# Point mutations in a minibinder against the phosphatase SixA

The target was SixA, a phosphohistidine phosphatase from Myxococcota, and the sequence used may represent one domain of it. The site was a largely helical surface with an adjoining strand and loop, faced by the strands of a 63-residue minibinder.

Target sequence: MQVLLVRHGEAVDMRSAPTDHDRWLTDAGRQTVTRVGKALTSLGLQYSCIYTSPLVRAVQTAEIVAATQSSFRGPLEVHAALSSETGSTAQAVEPLEHAGDDDLVVMVTHMPKVGVLASHLCQLSTFPSFRTSSACLLSIEDGKGRLQWMLDPDALQLKRP

Starting binder sequence: MRFKKSHREKIEYKGEEYSIFFFEDNGKPKIEVTSIKGFVLKFDGDKFKNKEELLKEIKKELD

Backbone model:
């Protein structure tokens, strides 16, 4: 199976929203996520399902990622353990226990959690930092993840290990 | 309001599309409503007996 880990797009400053939970994507953030989503689809990715943090900026990112793949028909769901402030690593990766061998599971979340999840899945002590709107593709074989590439959100170029 | 698993429903109201997310957070039912423009409503799922009550409240807030 494969996992696509996505950090949400650029969001408004804390001062602009009632709470951190409510911080929404900036116009620039929406445009970058749109370009990233189109690039991901052009690489031939076929999403099976999409999970997102409940925070507004993550939900908006997930909806754009889904919309930029017009062929996507799978579920898009909120998974509370992908939140920036709650949920263990074990709870966050729980949906992967039910994924099939040919599935591509998308997870939209936050720094530092997105990096912690990547490190956990790959069984590494460190993992490259995620920029907003960046994504990485992991392959999972025999319970161990392997980084295939990271997508730069501005250049739309793959960085391979 | 009871649901067996997390899911998303879409509605259209006054020319805009909204997503209604149903999920659990620490065993408590939650409902989050979003649009492509970033509008958000949040509810405790226990506030509503059924979807009709939920939709009525959503539409009230959008008015």
């Amino acid at each position: 199976m494969q996992v696509l880990l996505v950090r949400h797009g650029e969001a408004v400053d804390m001062r602009s929203a009632p709470t951190d939970h409510d911080r929404w994507l900036t116009d620039a953030g929406r445009q970058t996520v749109t370009r990233v989503g189109k690039a991901l689809t052009s690489l031939g990715l076929q999403y099976s399902c999409i999970y997102t943090s409940p925070l507004v900026r993550a939900v908006q990112t997930a909806e754009i990622v889904a919309a930029t793949q017009s062929s996507f028909r799978g579920p898009l769901e909120v998974h509370a353990a992908l939140s920036s402030e709650t949920g263990s690593t074990a709870q966050a990766v729980e949906p992967l226990e039910h994924a099939g061998d040919d599935d591509l599971v998308v997870m939209v979340t936050h720094m530092p959690k997105v990096g912690v999840l990547a490190s956990h899945l790959c069984q590494l002590s460190t993992f490259p930092s995620f920029r907003t709107s960046s994504a990485c593709l992991l392959s999972i074989e025999d319970g161990k993840g392997r980084l295939q590439w990271m997508l730069d959100p501005d250049a739309l170029q793959l960085k391979r290990p | 309001m009871r649901f067996k698993k997390s899911h998303r429903e879409k509605i259209e109201y006054k020319g805009e599309e909204y997503s209604i997310f149903f999920f659990e957070d620490n065993g408590k039912p939650k409902i989050e409503v979003t649009s492509i423009k970033g509008f958000v409503l949040k509810f405790d799922g226990d506030k509503f007996k059924n979807k009709e009550e939920l939709l009525k409240e959503i539409k009230k807030e959008l008015d």

Initially, binder F21 and F23 covered a nonpolar patch formed by target P54, V59, L76 and V78, while binder R8 and K42 made salt bridges to target E63 and D22, respectively. All complexes were modelled and all outcomes predicted, not measured. Each trial made one binder mutation in the best design so far, called the baseline.

## 1. F23L

Binder F23, on the second strand, lay against target P54 and V78 and was changed to leucine. The variant was a poorer predicted binder and could not be placed reliably on the target. Leucine is also hydrophobic, so the loss probably reflected the missing size and flat face of the ring.

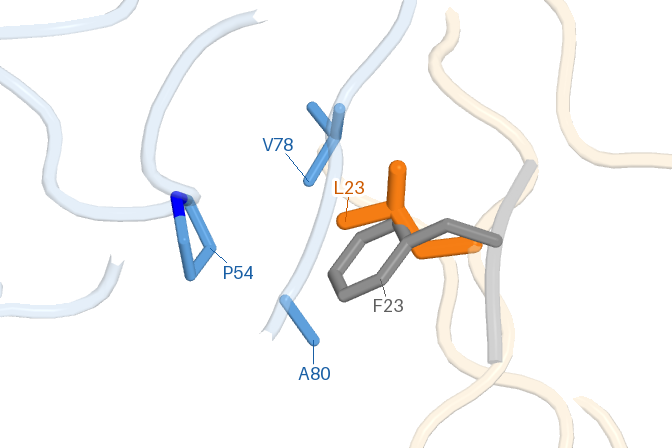
F23L overlaid on the baseline pose, with the old side chain gray, the new one orange, and target P54, V78 and A80 blue. The close-ups each come from a single predicted structure, whose polar contacts are dashed; the text follows the consensus of the predictions, so the two can differ.

## 2. F23I

Isoleucine next replaced the same binder ring over target P54 and V78. Predicted binding was severely impaired, and no dependable pose emerged. Although isoleucine generally suits strands, a side chain that branches close to the backbone may be unable to span this patch.

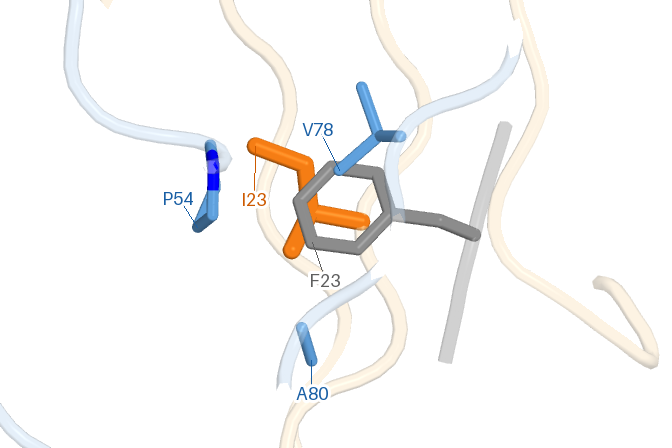
F23I beside target P54, V78 and A80.

## 3. E32G

Binder E32, on the third strand, only grazed target H21, P54, V56 and V59 before its mutation to glycine. The modelled interface was about as good as before, and the baseline was retained. G32 made no persistent target contact, suggesting that the glutamate had contributed little.

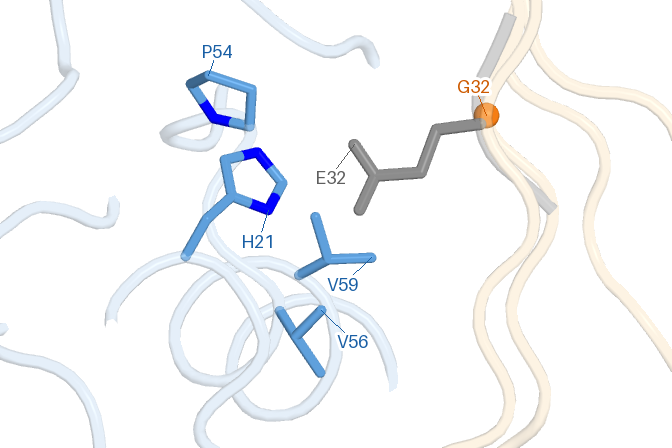
E32G with target H21, P54, V56 and V59.

## 4. F21M

Methionine replaced binder F21, a second-strand residue resting on target V59, E63, L76 and V78. The mutation was predicted to impair binding, and the binder's placement became uncertain. A flexible chain may have filled this broad, mostly nonpolar surface less well than a rigid ring.

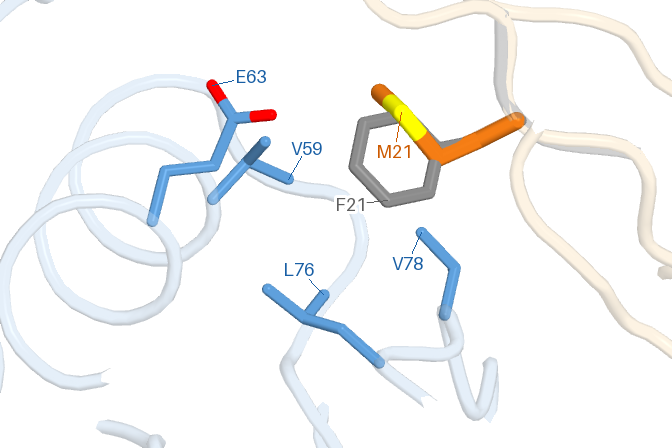
F21M overlaid on the baseline pose, with target V59, E63, L76 and V78.

## 5. S19L

Binder S19, which hydrogen-bonded to target E63 from the second strand, was changed to leucine. The modelled interface deteriorated, leaving no trustworthy pose. The leucine side chain cannot donate a hydrogen bond, so the target carboxylate presumably lost a partner.

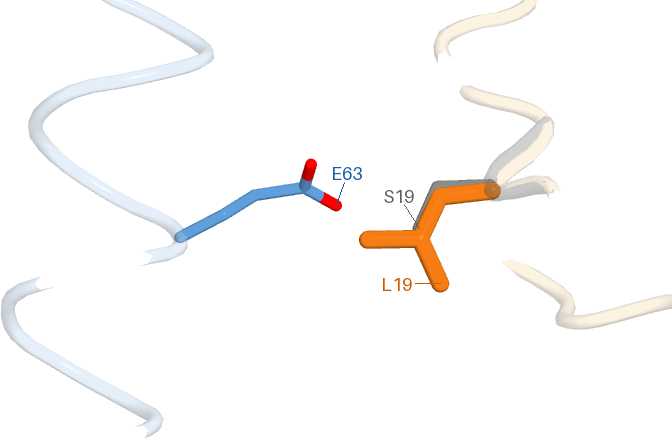
S19L overlaid on the baseline pose, near target E63.

## 6. I36D

Aspartate replaced binder I36, a loop residue whose backbone hydrogen-bonded to target R30. Predicted binding was essentially unchanged, so the baseline stayed. The binder adopted a different pose in which D36 had no stable target contact, so the result said little about how well the original pose tolerated a charge here.

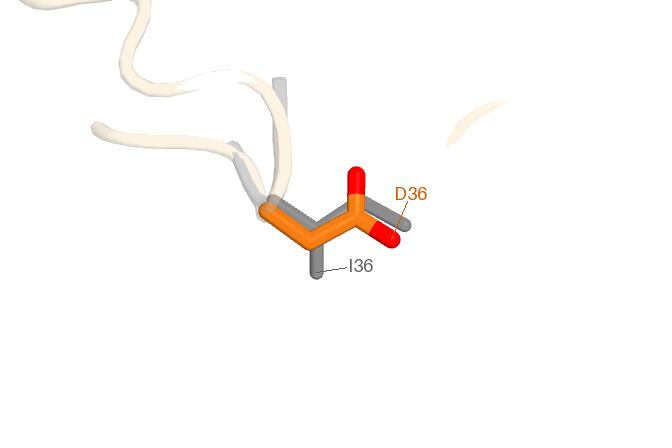
I36D with the old binder overlaid on the new pose and no target residue near enough to draw.

## 7. D25L

Binder D25, on the second strand, sat against target A80 and was mutated to leucine. The variant was a better predicted binder and became the baseline. L25 packed against target P54, plausibly extending the nonpolar surface formed by binder F21 and F23. Elsewhere, binder S6 traded its packing on target E77 for a hydrogen bond to the backbone of target V78, and binder I36 gained packing against target E63 and I64.

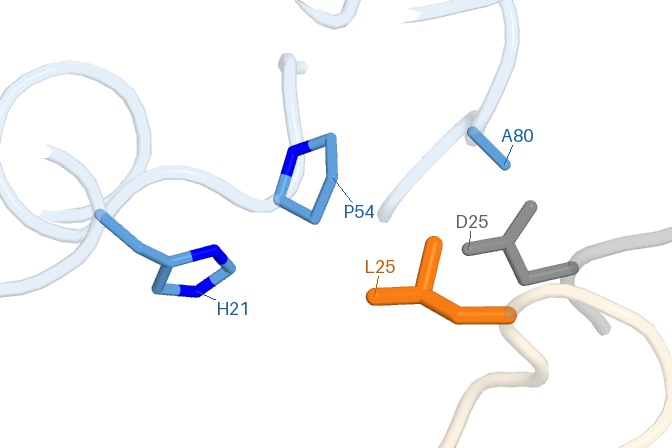
D25L among target H21, P54 and A80.

## 8. L25E

Binder L25, now in contact with target P54, was changed to glutamate. The modelled interface deteriorated sharply, and the pose could not be assigned with confidence. A carboxylate is probably a poor partner for the proline ring, consistent with the advantage of leucine over aspartate.

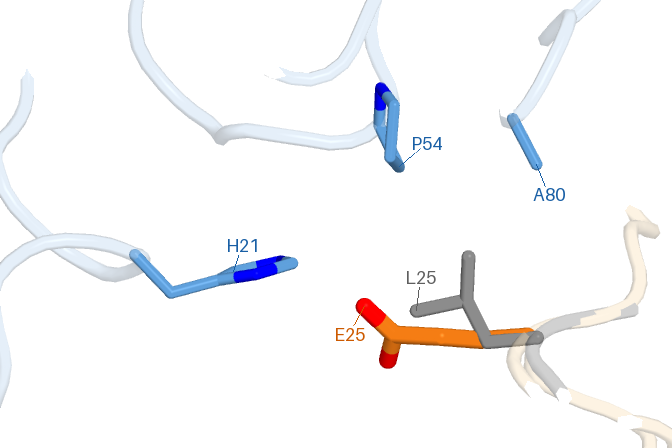
L25E overlaid on the baseline pose, with target H21, P54 and A80.

## 9. K37N

Asparagine replaced binder K37, a loop residue that only brushed target R30. The result was a much poorer predicted binder with no reliable placement. So faint an original contact did not explain a loss of this size.

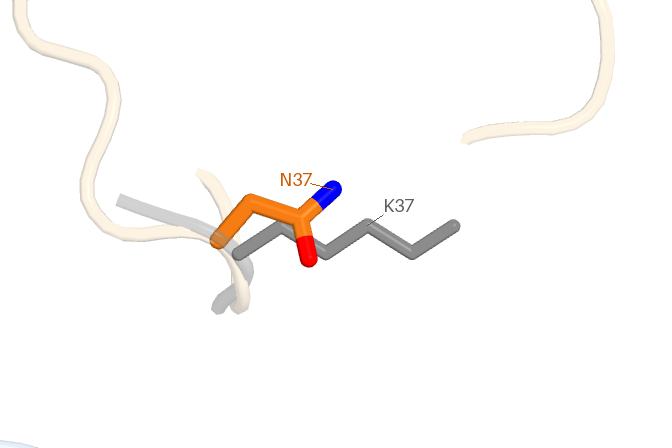
K37N overlaid on the baseline pose, with no target residue within drawing distance.

## 10. F23V

Binder F23, still covering target P54 and V78, was mutated to valine. This was predicted to impair binding greatly, and the arrangement of the complex was uncertain. Together with the leucine and isoleucine results, this suggested that the position needed the reach of the ring as well as hydrophobicity.

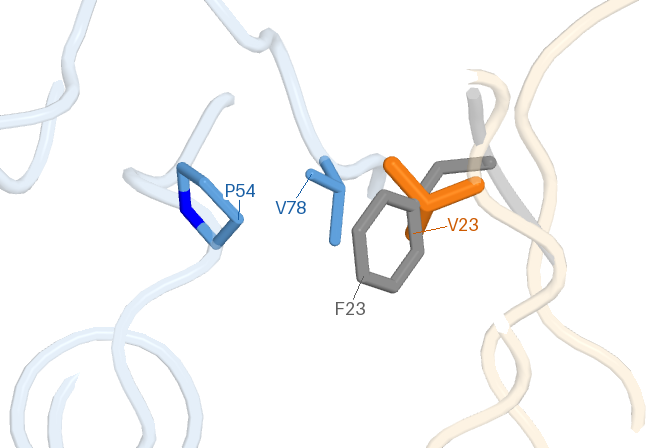
F23V overlaid on the baseline pose, with target P54 and V78.

## 11. S19K

Lysine replaced binder S19, a hydrogen-bond partner of target E63. Predicted binding was strongly impaired, and no convincing pose was found. Lysine could in principle pair with glutamate, but both it and leucine are much larger than serine, so space here may have been limited.

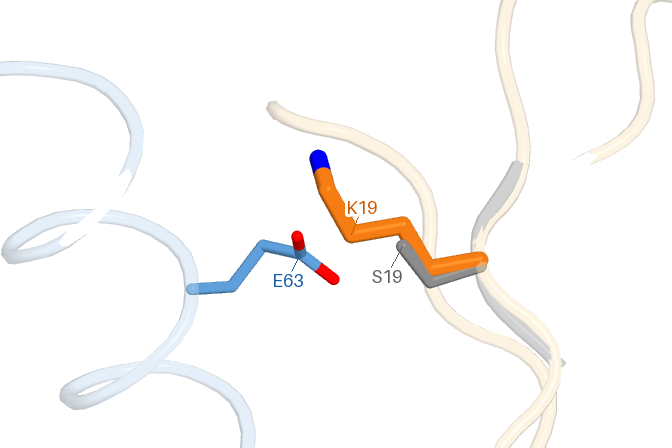
S19K overlaid on the baseline pose, near target E63.

## 12. L25F

Binder L25, lying against target P54, was enlarged to phenylalanine. The modelled interface deteriorated. F25 still met target P54, but binder I36 lost its packing on target E63. The larger ring may have shifted the binder at the expense of a distant contact.

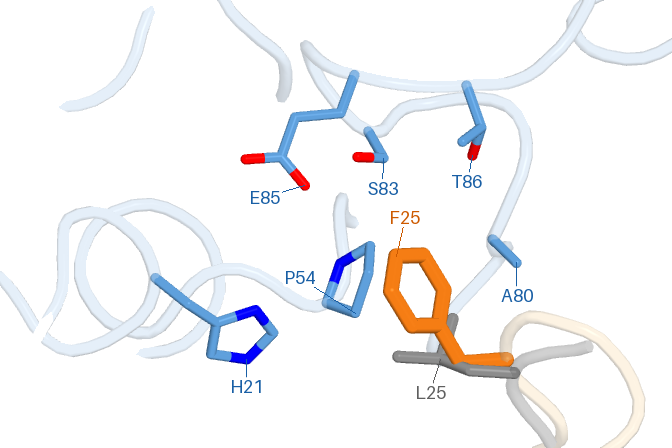
L25F with target H21, P54, A80, S83, E85 and T86.

## 13. E32Y

Binder E32, which in this baseline hydrogen-bonded to target H21, was changed to tyrosine. The variant was a far better predicted binder and was carried forward. Y32 kept the bond to target H21, added one to the backbone of target P54 and packed against target V59, although binder V40 lost its packing on target V56. Tyrosine probably suited this mixed surface by combining a nonpolar ring with a hydrogen-bonding hydroxyl. The neutral glycine result had evidently marked an underused position.

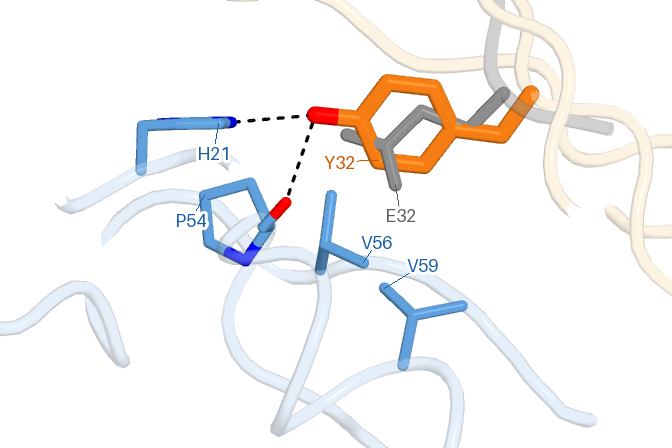
E32Y with target H21, P54, V56 and V59.

## 14. K37L

Leucine replaced binder K37, still in marginal contact with target R30. The mutation was predicted to impair binding. L37 touched that arginine just as lightly, so the contacts again offered no explanation. Since asparagine also fared poorly, lysine may have mattered for its charge or for the conformation of the loop.

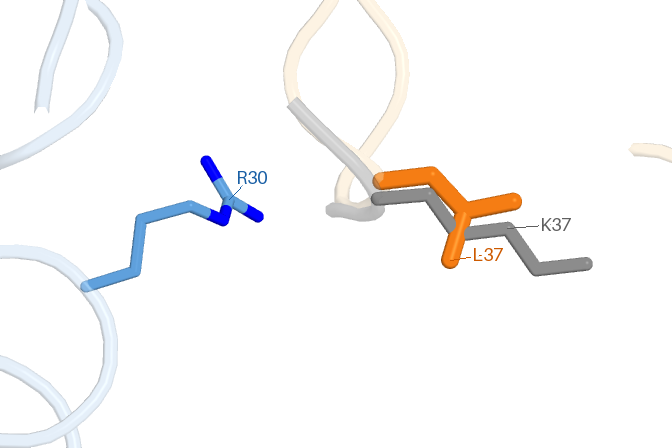
K37L near target R30.

## 15. F21I

Binder F21, here packed against target V59, L76 and V78, was mutated to isoleucine. Predicted binding was about the same, and the baseline kept phenylalanine. I21 only skimmed those residues, and hydrogen bonds from binder T34 to target E63 and from the binder G38 backbone to target Q60 disappeared. However, binder R8 gained a salt bridge to target E63, while binder S6 and V40 gained packing on target E77 and V56, respectively. These gains may have offset the losses, a compensation that methionine apparently did not allow.

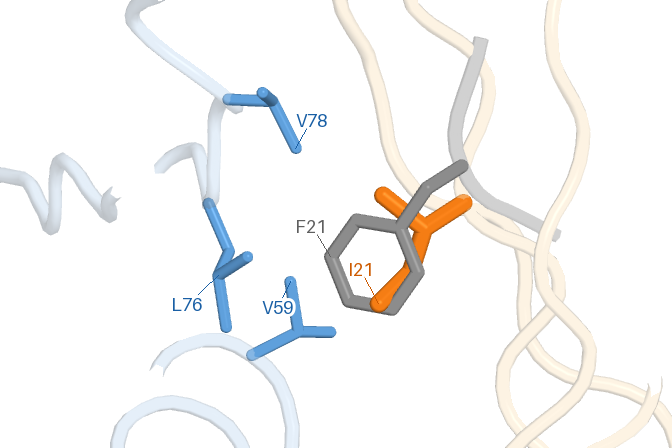
F21I with target V59, L76 and V78.

## 16. V40F

Binder V40, on the fourth strand, contacted target Q60 and was changed to phenylalanine. The modelled interface improved, and the variant became the baseline. F40 reached target V56, V59 and Q60, probably covering helical surface that valine was too short to span. Binder F21 and Y32 also gained packing on target E63 and P54, respectively. In exchange, binder L25 lost its packing on target P54, and binder G38 its backbone hydrogen bond to target Q60.

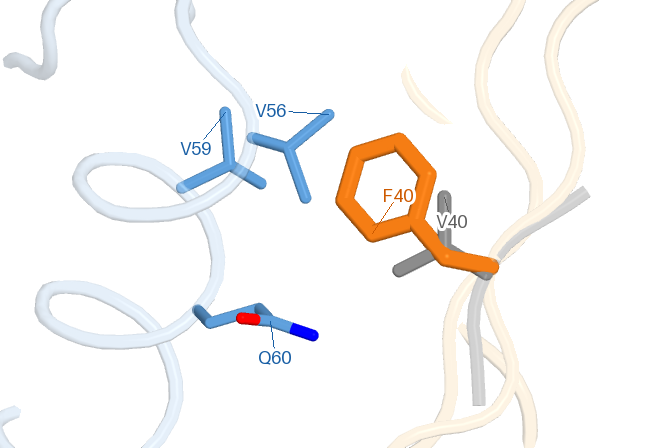
V40F beside target V56, V59 and Q60.

## 17. G38W

Tryptophan replaced binder G38, a fourth-strand residue in slight contact with target R30 and Q60. The variant was a poorer predicted binder and was not kept. W38 packed against target D27 and R30, but binder I36 lost its packing on target E63. The added bulk, or the loss of glycine's flexibility, may have disturbed the adjacent loop.

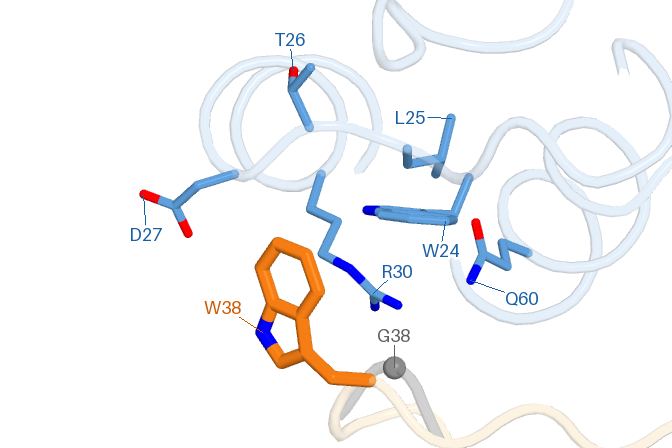
G38W with target W24, L25, T26, D27, R30 and Q60.

## Final design and target preferences

The best design came from trial 16 and carried D25L, E32Y and V40F. It was a far better predicted binder than the starting design, with a confidently modelled interface.

Final binder sequence: MRFKKSHREKIEYKGEEYSIFFFELNGKPKIYVTSIKGFFLKFDGDKFKNKEELLKEIKKELD

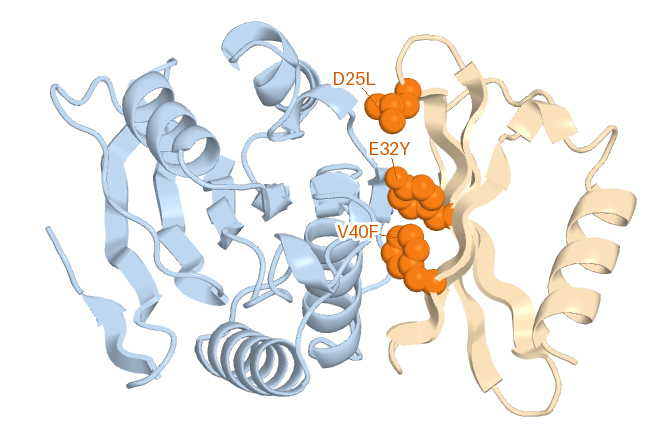
The final complex, with the target pale blue, the binder pale orange and the side chains from D25L, E32Y and V40F as orange spheres.

The predictions favored a sheet presenting aromatic side chains to the target's nonpolar surface: binder F23 over target P54 and V78, binder F21 over target V59, L76 and V78, and binder F40 along target V56, V59 and Q60. At binder position 32 they favored tyrosine, which combined packing with hydrogen bonds to target H21 and the P54 backbone. Leucine was preferred at binder position 25, although its direct packing did not persist.

Polar contacts surrounded this core. The small binder residues S19 and T34 hydrogen-bonded to target E63, binder S6 to the backbone of target V78, and the binder I36 backbone to target R30, while binder K42 paired with target D22.

On the binder, the predictions argued against smaller aliphatic residues at position 23, methionine at 21 (where isoleucine was tolerated), larger side chains at 19, acids or phenylalanine at 25, and tryptophan at 38. They also favored keeping binder K37, despite its minimal contact with the target.